The target is methionine--tRNA ligase.

Target sequence: MSTLDFEDFVKLDIRIGKVVKAEKVPNSKKLLHAEIDIGGEVKSCVGGLAEYYNPEDLVGKTVVVVTNLKPRKMFGYESQVMFLAALDKSNPSNVSLLTSDKPVPPGSKVT

Starting minibinder sequence: GLEELLEDVEELAYIAKALTEDEELVEKAKKEIEKLLKQNLSPEEAEKKLEEAFSKIVNGYYLPADFIANIFLFIQKAKQYMKENQ

Predicted complex (target, then binder):
């Protein structure tokens, strides 16, 4: 795995978001659909979080998202941003969404 | 059971196709996984072979952590299934 130039890292648009709506995706065991306020606009996100989080646990949650990936469609939903999460190799059931330590407004840039 | 695992593979493959836009690669891996699930494997053999089959997708693409976690959880379920059918 090679090292990365800083210029390549700054190409990512990573933001703090706030989940304003979340629901299970119909006919999917694995996907949740969420709407995320990223400061002045709301973006759709589809993530494979259904076996780890209930939608009720996501609404109001502060999350970290990548906003400048190519949108994808899954099960009739468009995914415009991607959650950042950490994996626990010792426990595959433990998927941990990244969040901010201190409150910052939705749309705050992560670098 | 086997039926639940086959349904899981179908959904994992559908998600992988949406993430990679590489239907041929994903379909090939899906069929290999389905074949493995129908074999009489020990839990250890199942884990190794399923990891190899999924690695064909994972090594070719950068995939999000939640999808990778779904693969690991699937493999854990498959191991339990094989243990119960020894």
């Amino acid at each position: 795995m090679s090292t990365l130039d800083f210029e390549d890292f700054v190409k990512l648009d990573i933001r703090i978001g706030k989940v304003v709506k979340a629901e299970k995706v119909p006919n999917s065991k694995k996907l949740l659909h969420a709407e995320i306020d990223i400061g002045g606009e709301v973006k759709s996100c589809v993530g494979g979080l259904a076996e780890y989080y209930n939608p009720e646990d996501l609404v109001g949650k502060t999350v970290v998202v990548v906003t400048n990936l190519k949108p994808r469609k899954m099960f009739g939903y468009e995914s415009q941003v991607m959650f950042l999460a950490a994996l626990d190799k010792s426990n595959p059931s433990n998927v941990s969404l990244l969040t901010s330590d201190k409150p910052v407004p939705p749309g705050s840039k992560v670098t | 059971g086997l039926e639940e695992l086959l349904e899981d593979v179908e959904e994992l493959a559908y998600i992988a196709k949406a993430l990679t836009e590489d239907e041929e690669l994903v379909e090939k891996a899906k069929k290999e996984i389905e074949k493995l699930l129908k074999q009489n494997l020990s839990p250890e053999e199942a884990e190794k072979k399923l990891e190899e089959a999924f690695s064909k997708i994972v090594n070719g693409y950068y995939l999000p952590a939640d999808f990778i976690a779904n693969i690991f959880l699937f493999i854990q379920k498959a191991k339990q299934y094989m243990k119960e059918n020894q």

Every structure and every effect on binding described here is a computational prediction, not a measurement.

## Mutant 1: E11D/Y14F

Q: Is E11D/Y14F likely to hurt the starting binder's interaction with the target?

A: Yes, it is predicted to, so the start remains the working design. On helix 1, E11 hydrogen-bonds to target S28 and the backbone of K29 and K30, while binder Y14 rests on target F75. The mutant cannot be placed reliably on the target. Aspartate may be too short to reach that loop, though the loss of the tyrosine hydroxyl is not tested separately.

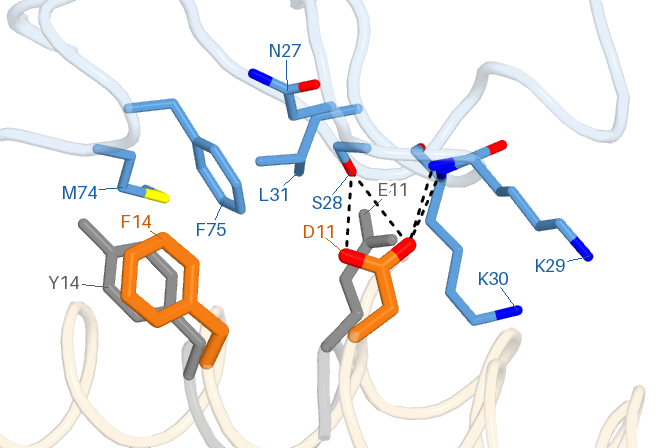
E11D/Y14F near target S28, K29, K30 and F75, with old side chains gray, new ones orange and target residues blue. Throughout, dashed lines are the polar contacts of just the one model drawn; the discussion ignores those that don't recur across predictions.

## Mutant 2: E11D/D66H

Q: True or false: with E11D/D66H, the binder no longer binds as well as the working design.

A: True, it is predicted to bind less well and is dropped. Besides shortening E11, it replaces D66 on helix 4, which hydrogen-bonds to the backbone of target G48. A bulky histidine ring may fit poorly so near the main chain, but the binding mode is uncertain and either mutation could be responsible.

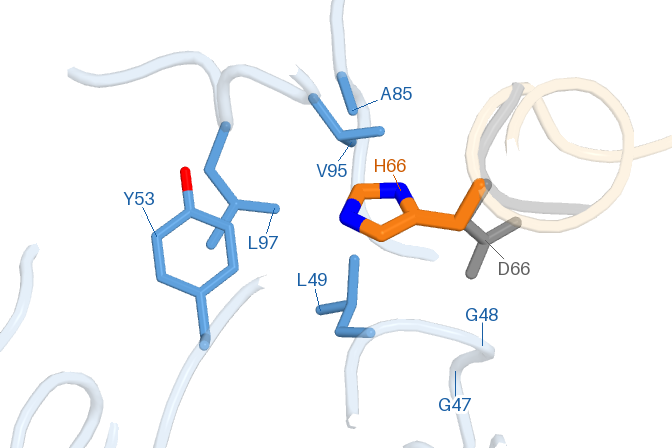
D66H, overlaid on the earlier design's pose, near target G47, G48 and L49.

## Mutant 3: D66E/N70L

Q: How should D66E/N70L be ranked against the working design?

A: Below it in predicted binding, so neither mutation is kept. Binder D66 and N70 both hydrogen-bond to the backbone of target G48, and N70 also has a backbone hydrogen bond with target Y52. No dependable complex emerges for the mutant. Glutamate adds length and leucine has no polar group, so this loop may prefer short polar partners.

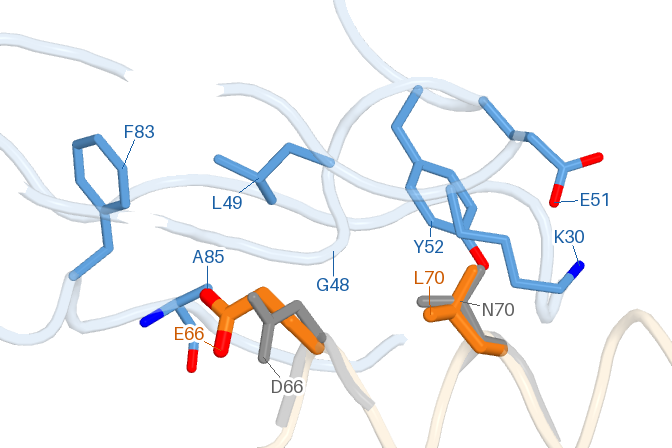
D66E/N70L, overlaid on the earlier design's pose, near target G48, L49 and Y52.

## Mutant 4: L12S/L73N

Q: Is L12S/L73N worse at binding than the working design?

A: Yes, it is computed to be worse and is set aside. L12 on helix 1 lies against target K30, and L73 on helix 4 against target E51 and Y52. Polar replacements plausibly cover the nonpolar parts of those residues less well, but the mutant's position is too uncertain to show this.

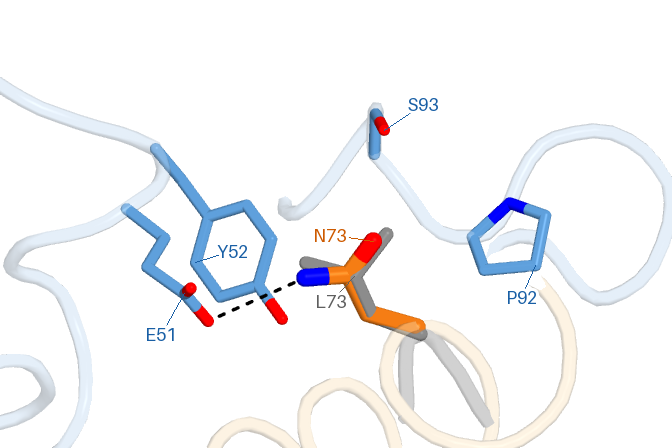
L73N beside target E51, Y52, P92 and S93.

## Mutant 5: L19M

Q: Following L19M, how does the binder compare with the working design?

A: It is expected to bind comparably, and L19 stays. This helix 1 leucine only grazes target R72, whereas the methionine mutant makes a backbone hydrogen bond with it. That bond brings no evident advantage.

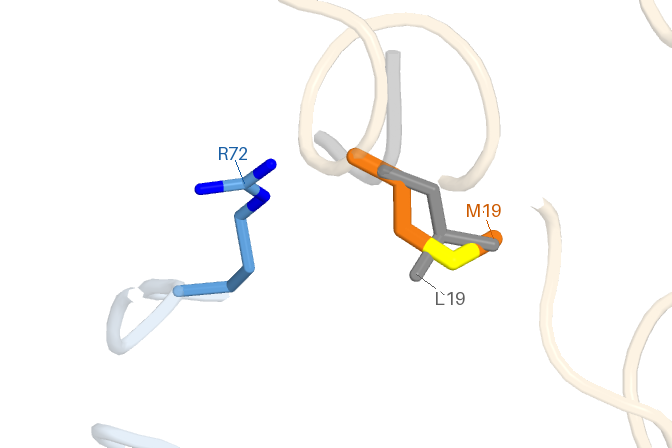
L19M beside target R72.

## Mutant 6: D8Q/E21Q

Q: Does D8Q/E21Q bind the target less well than the working design?

A: Yes, according to the prediction, so both acids are retained. D8 on helix 1 forms salt bridges with target K29 and K30, and E21 in a binder loop does so with target K70 and R72. Glutamine can hydrogen-bond but has no charge, and the mutant finds no convincing fit. Lost attraction to these basic residues is a likely cause, though the two sites cannot be weighed separately.

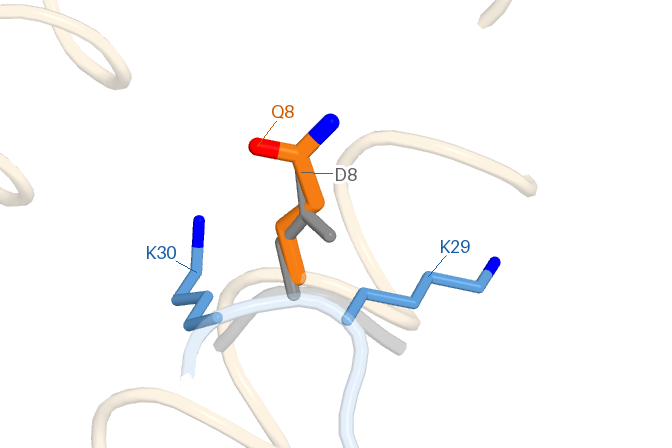
D8Q beside target K29 and K30.

## Mutant 7: I15V/K77H

Q: Could you tell me whether I15V/K77H is likely to hurt the interaction?

A: No, the modelled interaction stays about the same, and the pair is not adopted. On helix 1, the smaller V15 still touches target L31 but no longer K30. On helix 4, H77 gives up a salt bridge with target E51 but also removes a positive charge from beside target K30. Elsewhere, the binder's own E51 pairs with target K89, and binder D66 and N70 meet target L49 and K30, respectively. Gains and losses may cancel.

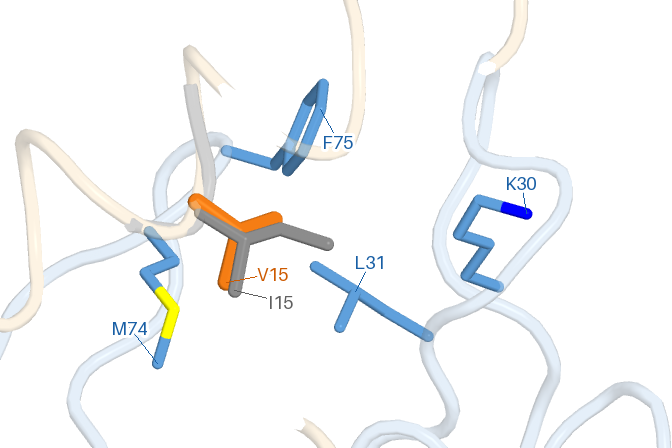
I15V among target K30, L31, M74 and F75.

## Mutant 8: E7R

Q: True or false: with E7R, the binder no longer binds as well as the working design.

A: False; it is predicted to bind about as well, and the working design is unchanged. E7 on helix 1 forms a salt bridge with target K29, while arginine makes no lasting contact. That bridge seems dispensable, perhaps because binder D8 also pairs with the same lysine.

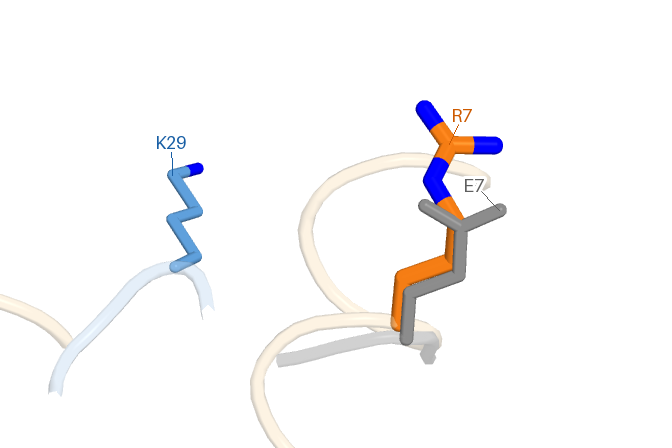
E7R beside target K29.

## Mutant 9: L12F

Q: Where should L12F rank against the working design?

A: Level with it in computed binding, so L12 remains. Phenylalanine lies against target K30 as leucine does, suggesting that either hydrophobic side chain can cover the lysine's hydrocarbon stem. Binder N70 also settles against target Y52, and binder K77 is no longer close to target K30, without a net benefit.

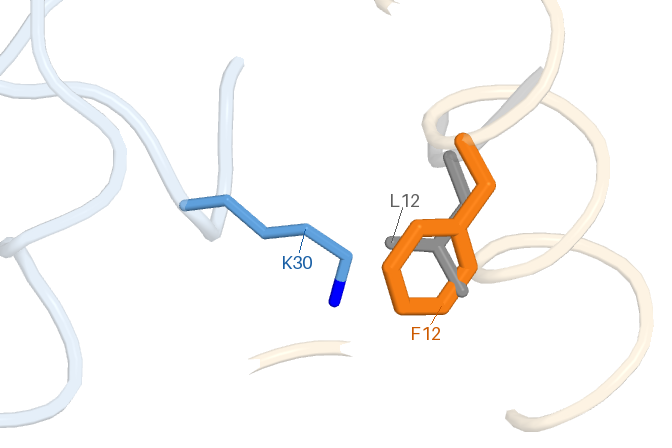
L12F beside target K30.

## Mutant 10: L12Y/P64A

Q: Is L12Y/P64A a worse binder than the working design?

A: Yes, it is predicted to be worse and is discarded. Binder L12 touches target K30, and P64, in the loop before helix 4, touches target M82; the mutant has no trustworthy placement. Since phenylalanine is tolerated at 12, a ring alone is an unlikely cause. The added hydroxyl, or the loss of proline's contact and rigidity, may be responsible.

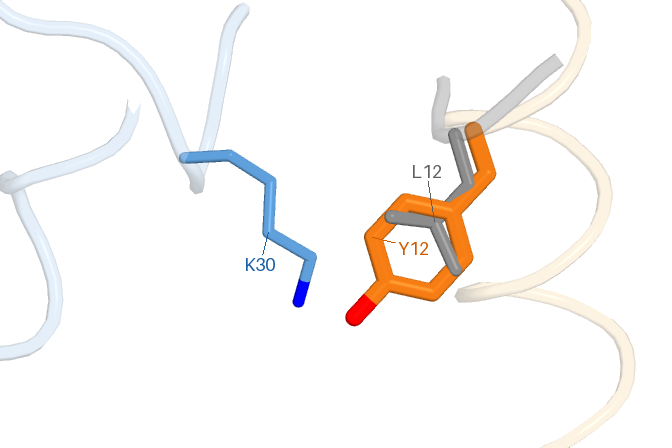
L12Y beside target K30.

## Mutant 11: L12V/D66P

Q: After L12V/D66P, how does binding compare with that of the working design?

A: It is predicted to be far worse, and neither mutation is carried forward. How this mutant would sit is unresolved. Proline cannot reproduce aspartate's hydrogen bond to target G48 and may distort the start of helix 4, while valine has less reach toward target K30 and favors helices less than leucine. Both could contribute.

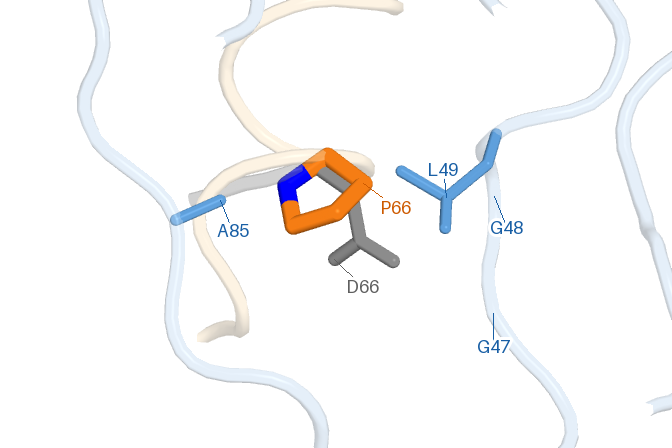
D66P, overlaid on the earlier design's pose, near target G47, G48, L49 and A85.

## Mutant 12: L19E/L73K

Q: Does L19E/L73K bind less well than the working design?

A: No, it is expected to bind about as well, and it is not taken up. Binder E19 lies against target R72 and forms a salt bridge with it. Binder K73 keeps leucine's contacts with target E51 and Y52, presumably through its long carbon chain, and binder D66 picks up target L49. The new bridge may be worth little, or be offset by the change at 73.

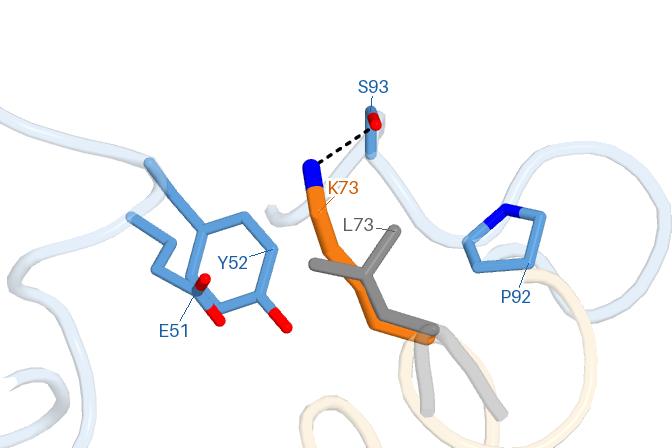
L73K beside target E51, Y52, P92 and S93.

## Mutant 13: Y14L

Q: Is Y14L likely to hurt the interaction with the target?

A: No, it is predicted to help, and this mutant becomes the working design. Leucine rests on target F75 as tyrosine does, while binder L19 gains contact with target M74 and binder L73 with target P92. The smaller, nonpolar side chain may let the binder seat more snugly, and an aromatic ring appears unnecessary here.

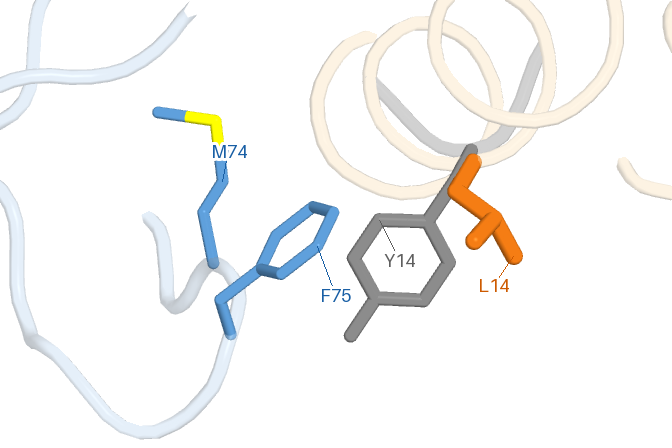
Y14L beside target M74 and F75.

## Mutant 14: E21F

Q: True or false: with E21F added, the binder no longer binds as well as the working design.

A: True, modelled binding is weaker, so E21 stays. Phenylalanine leans on target R72 but cannot replace glutamate's salt bridge to it. Binder L19, A65 and D66 lose touch with target M74, L87 and G47, respectively, although binder F72 reaches target L87. Charge seems to serve this basic patch better than hydrophobic bulk.

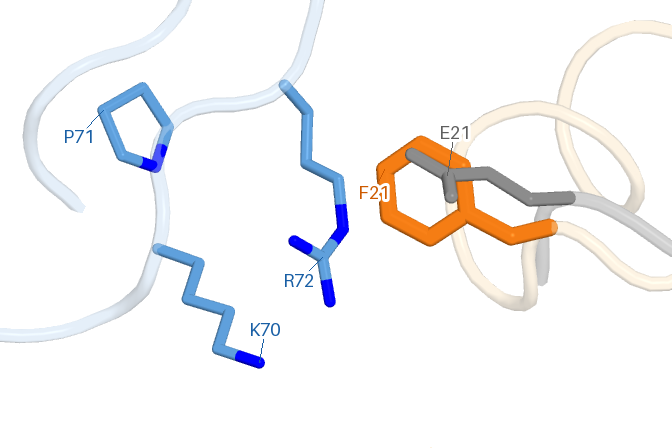
E21F beside target K70, P71 and R72.

## Mutant 15: G60K/L73V

Q: How should G60K/L73V be ranked against the working design?

A: Above it in predicted binding, so both mutations join Y14L. Binder V73 keeps target Y52, P92 and S93 but lets go of target E51, and binder N70 regains its hydrogen bond to the backbone of target G48. Compact valine may let helix 4 settle better. Position 60 has no persistent target contact before or after, but replacing glycine could steady helix 3, so neither mutation can claim the gain alone.

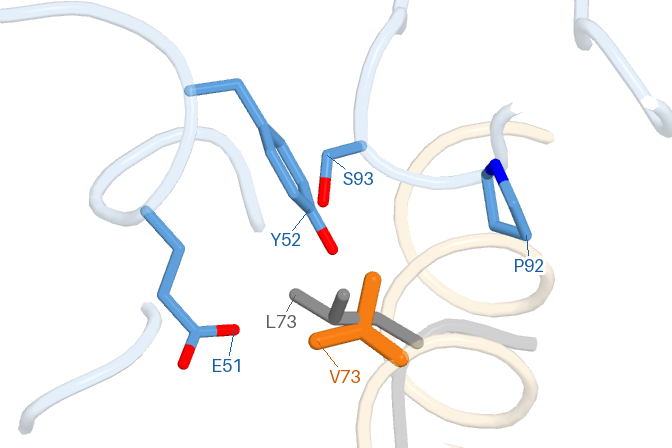
L73V beside target E51, Y52, P92 and S93.

## Mutant 16: F72L/Q76K

Q: Is F72L/Q76K worse at binding than the working design?

A: No, it is computed to be better, and both mutations are kept. On helix 4, F72 touches target P92, whereas L72 also reaches target L87 and K89. Binder Q76 has no stable partner, but K76 hydrogen-bonds to the backbone of target S90 and lies along P92. Together they appear to fit this loop more closely, though their shares are unknown.

Nearby, binder A69 trades its backbone hydrogen bond with target Y52 for contact with P92 and V95, and binder N70 now rests on Y52. Binder A65 and D66 lose target L87 and G47, respectively.

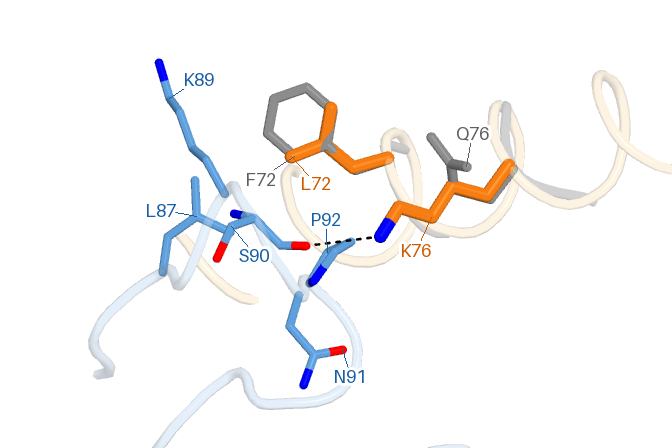
F72L/Q76K beside target L87, K89, S90 and P92.

## What the target wants

The best design overall carries Y14L/G60K/F72L/L73V/Q76K. It is predicted to bind far better than the start, with a confidently modelled interface.

Final sequence: GLEELLEDVEELALIAKALTEDEELVEKAKKEIEKLLKQNLSPEEAEKKLEEAFSKIVNKYYLPADFIANILVFIKKAKQYMKENQ

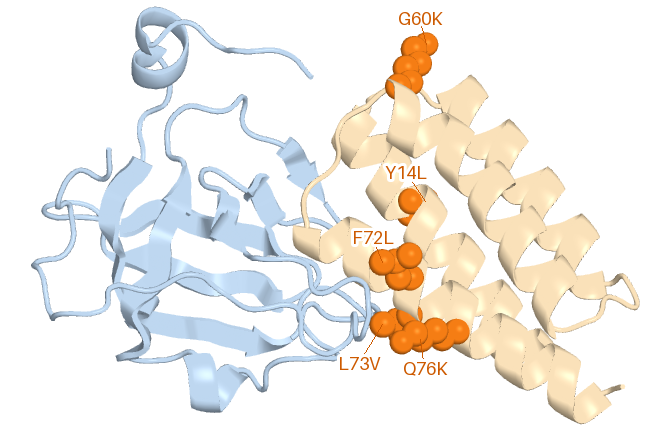
The whole final complex, with the target pale blue, the binder pale orange and side chains that differ from the start as orange spheres.

The predictions favor an interface carried by binder helices 1 and 4. Along helix 1 and the following loop, they favor acids: D8 and E11 facing the target's S28–K30 loop, and E21 facing target K70 and R72. Between these they favor nonpolar side chains, with leucine or phenylalanine at 12 against target K30 and leucine at 14 against target F75.

On helix 4, they favor short, polar D66 and N70 at the backbone of target G48. Aliphatic L72 and V73, together with K76, cover the target's L87–P92 stretch and Y52. Binder positions 7, 15, 19 and 77 tolerate the mutations tried.

The predictions argue against replacing the acid at 21 with phenylalanine. They also suggest avoiding a shorter acid at 11, neutralizing 8 and 21, polar residues at 12, and the replacements tried at 64, 66 and 70, especially L12V/D66P, although all of these warnings rest on paired mutations.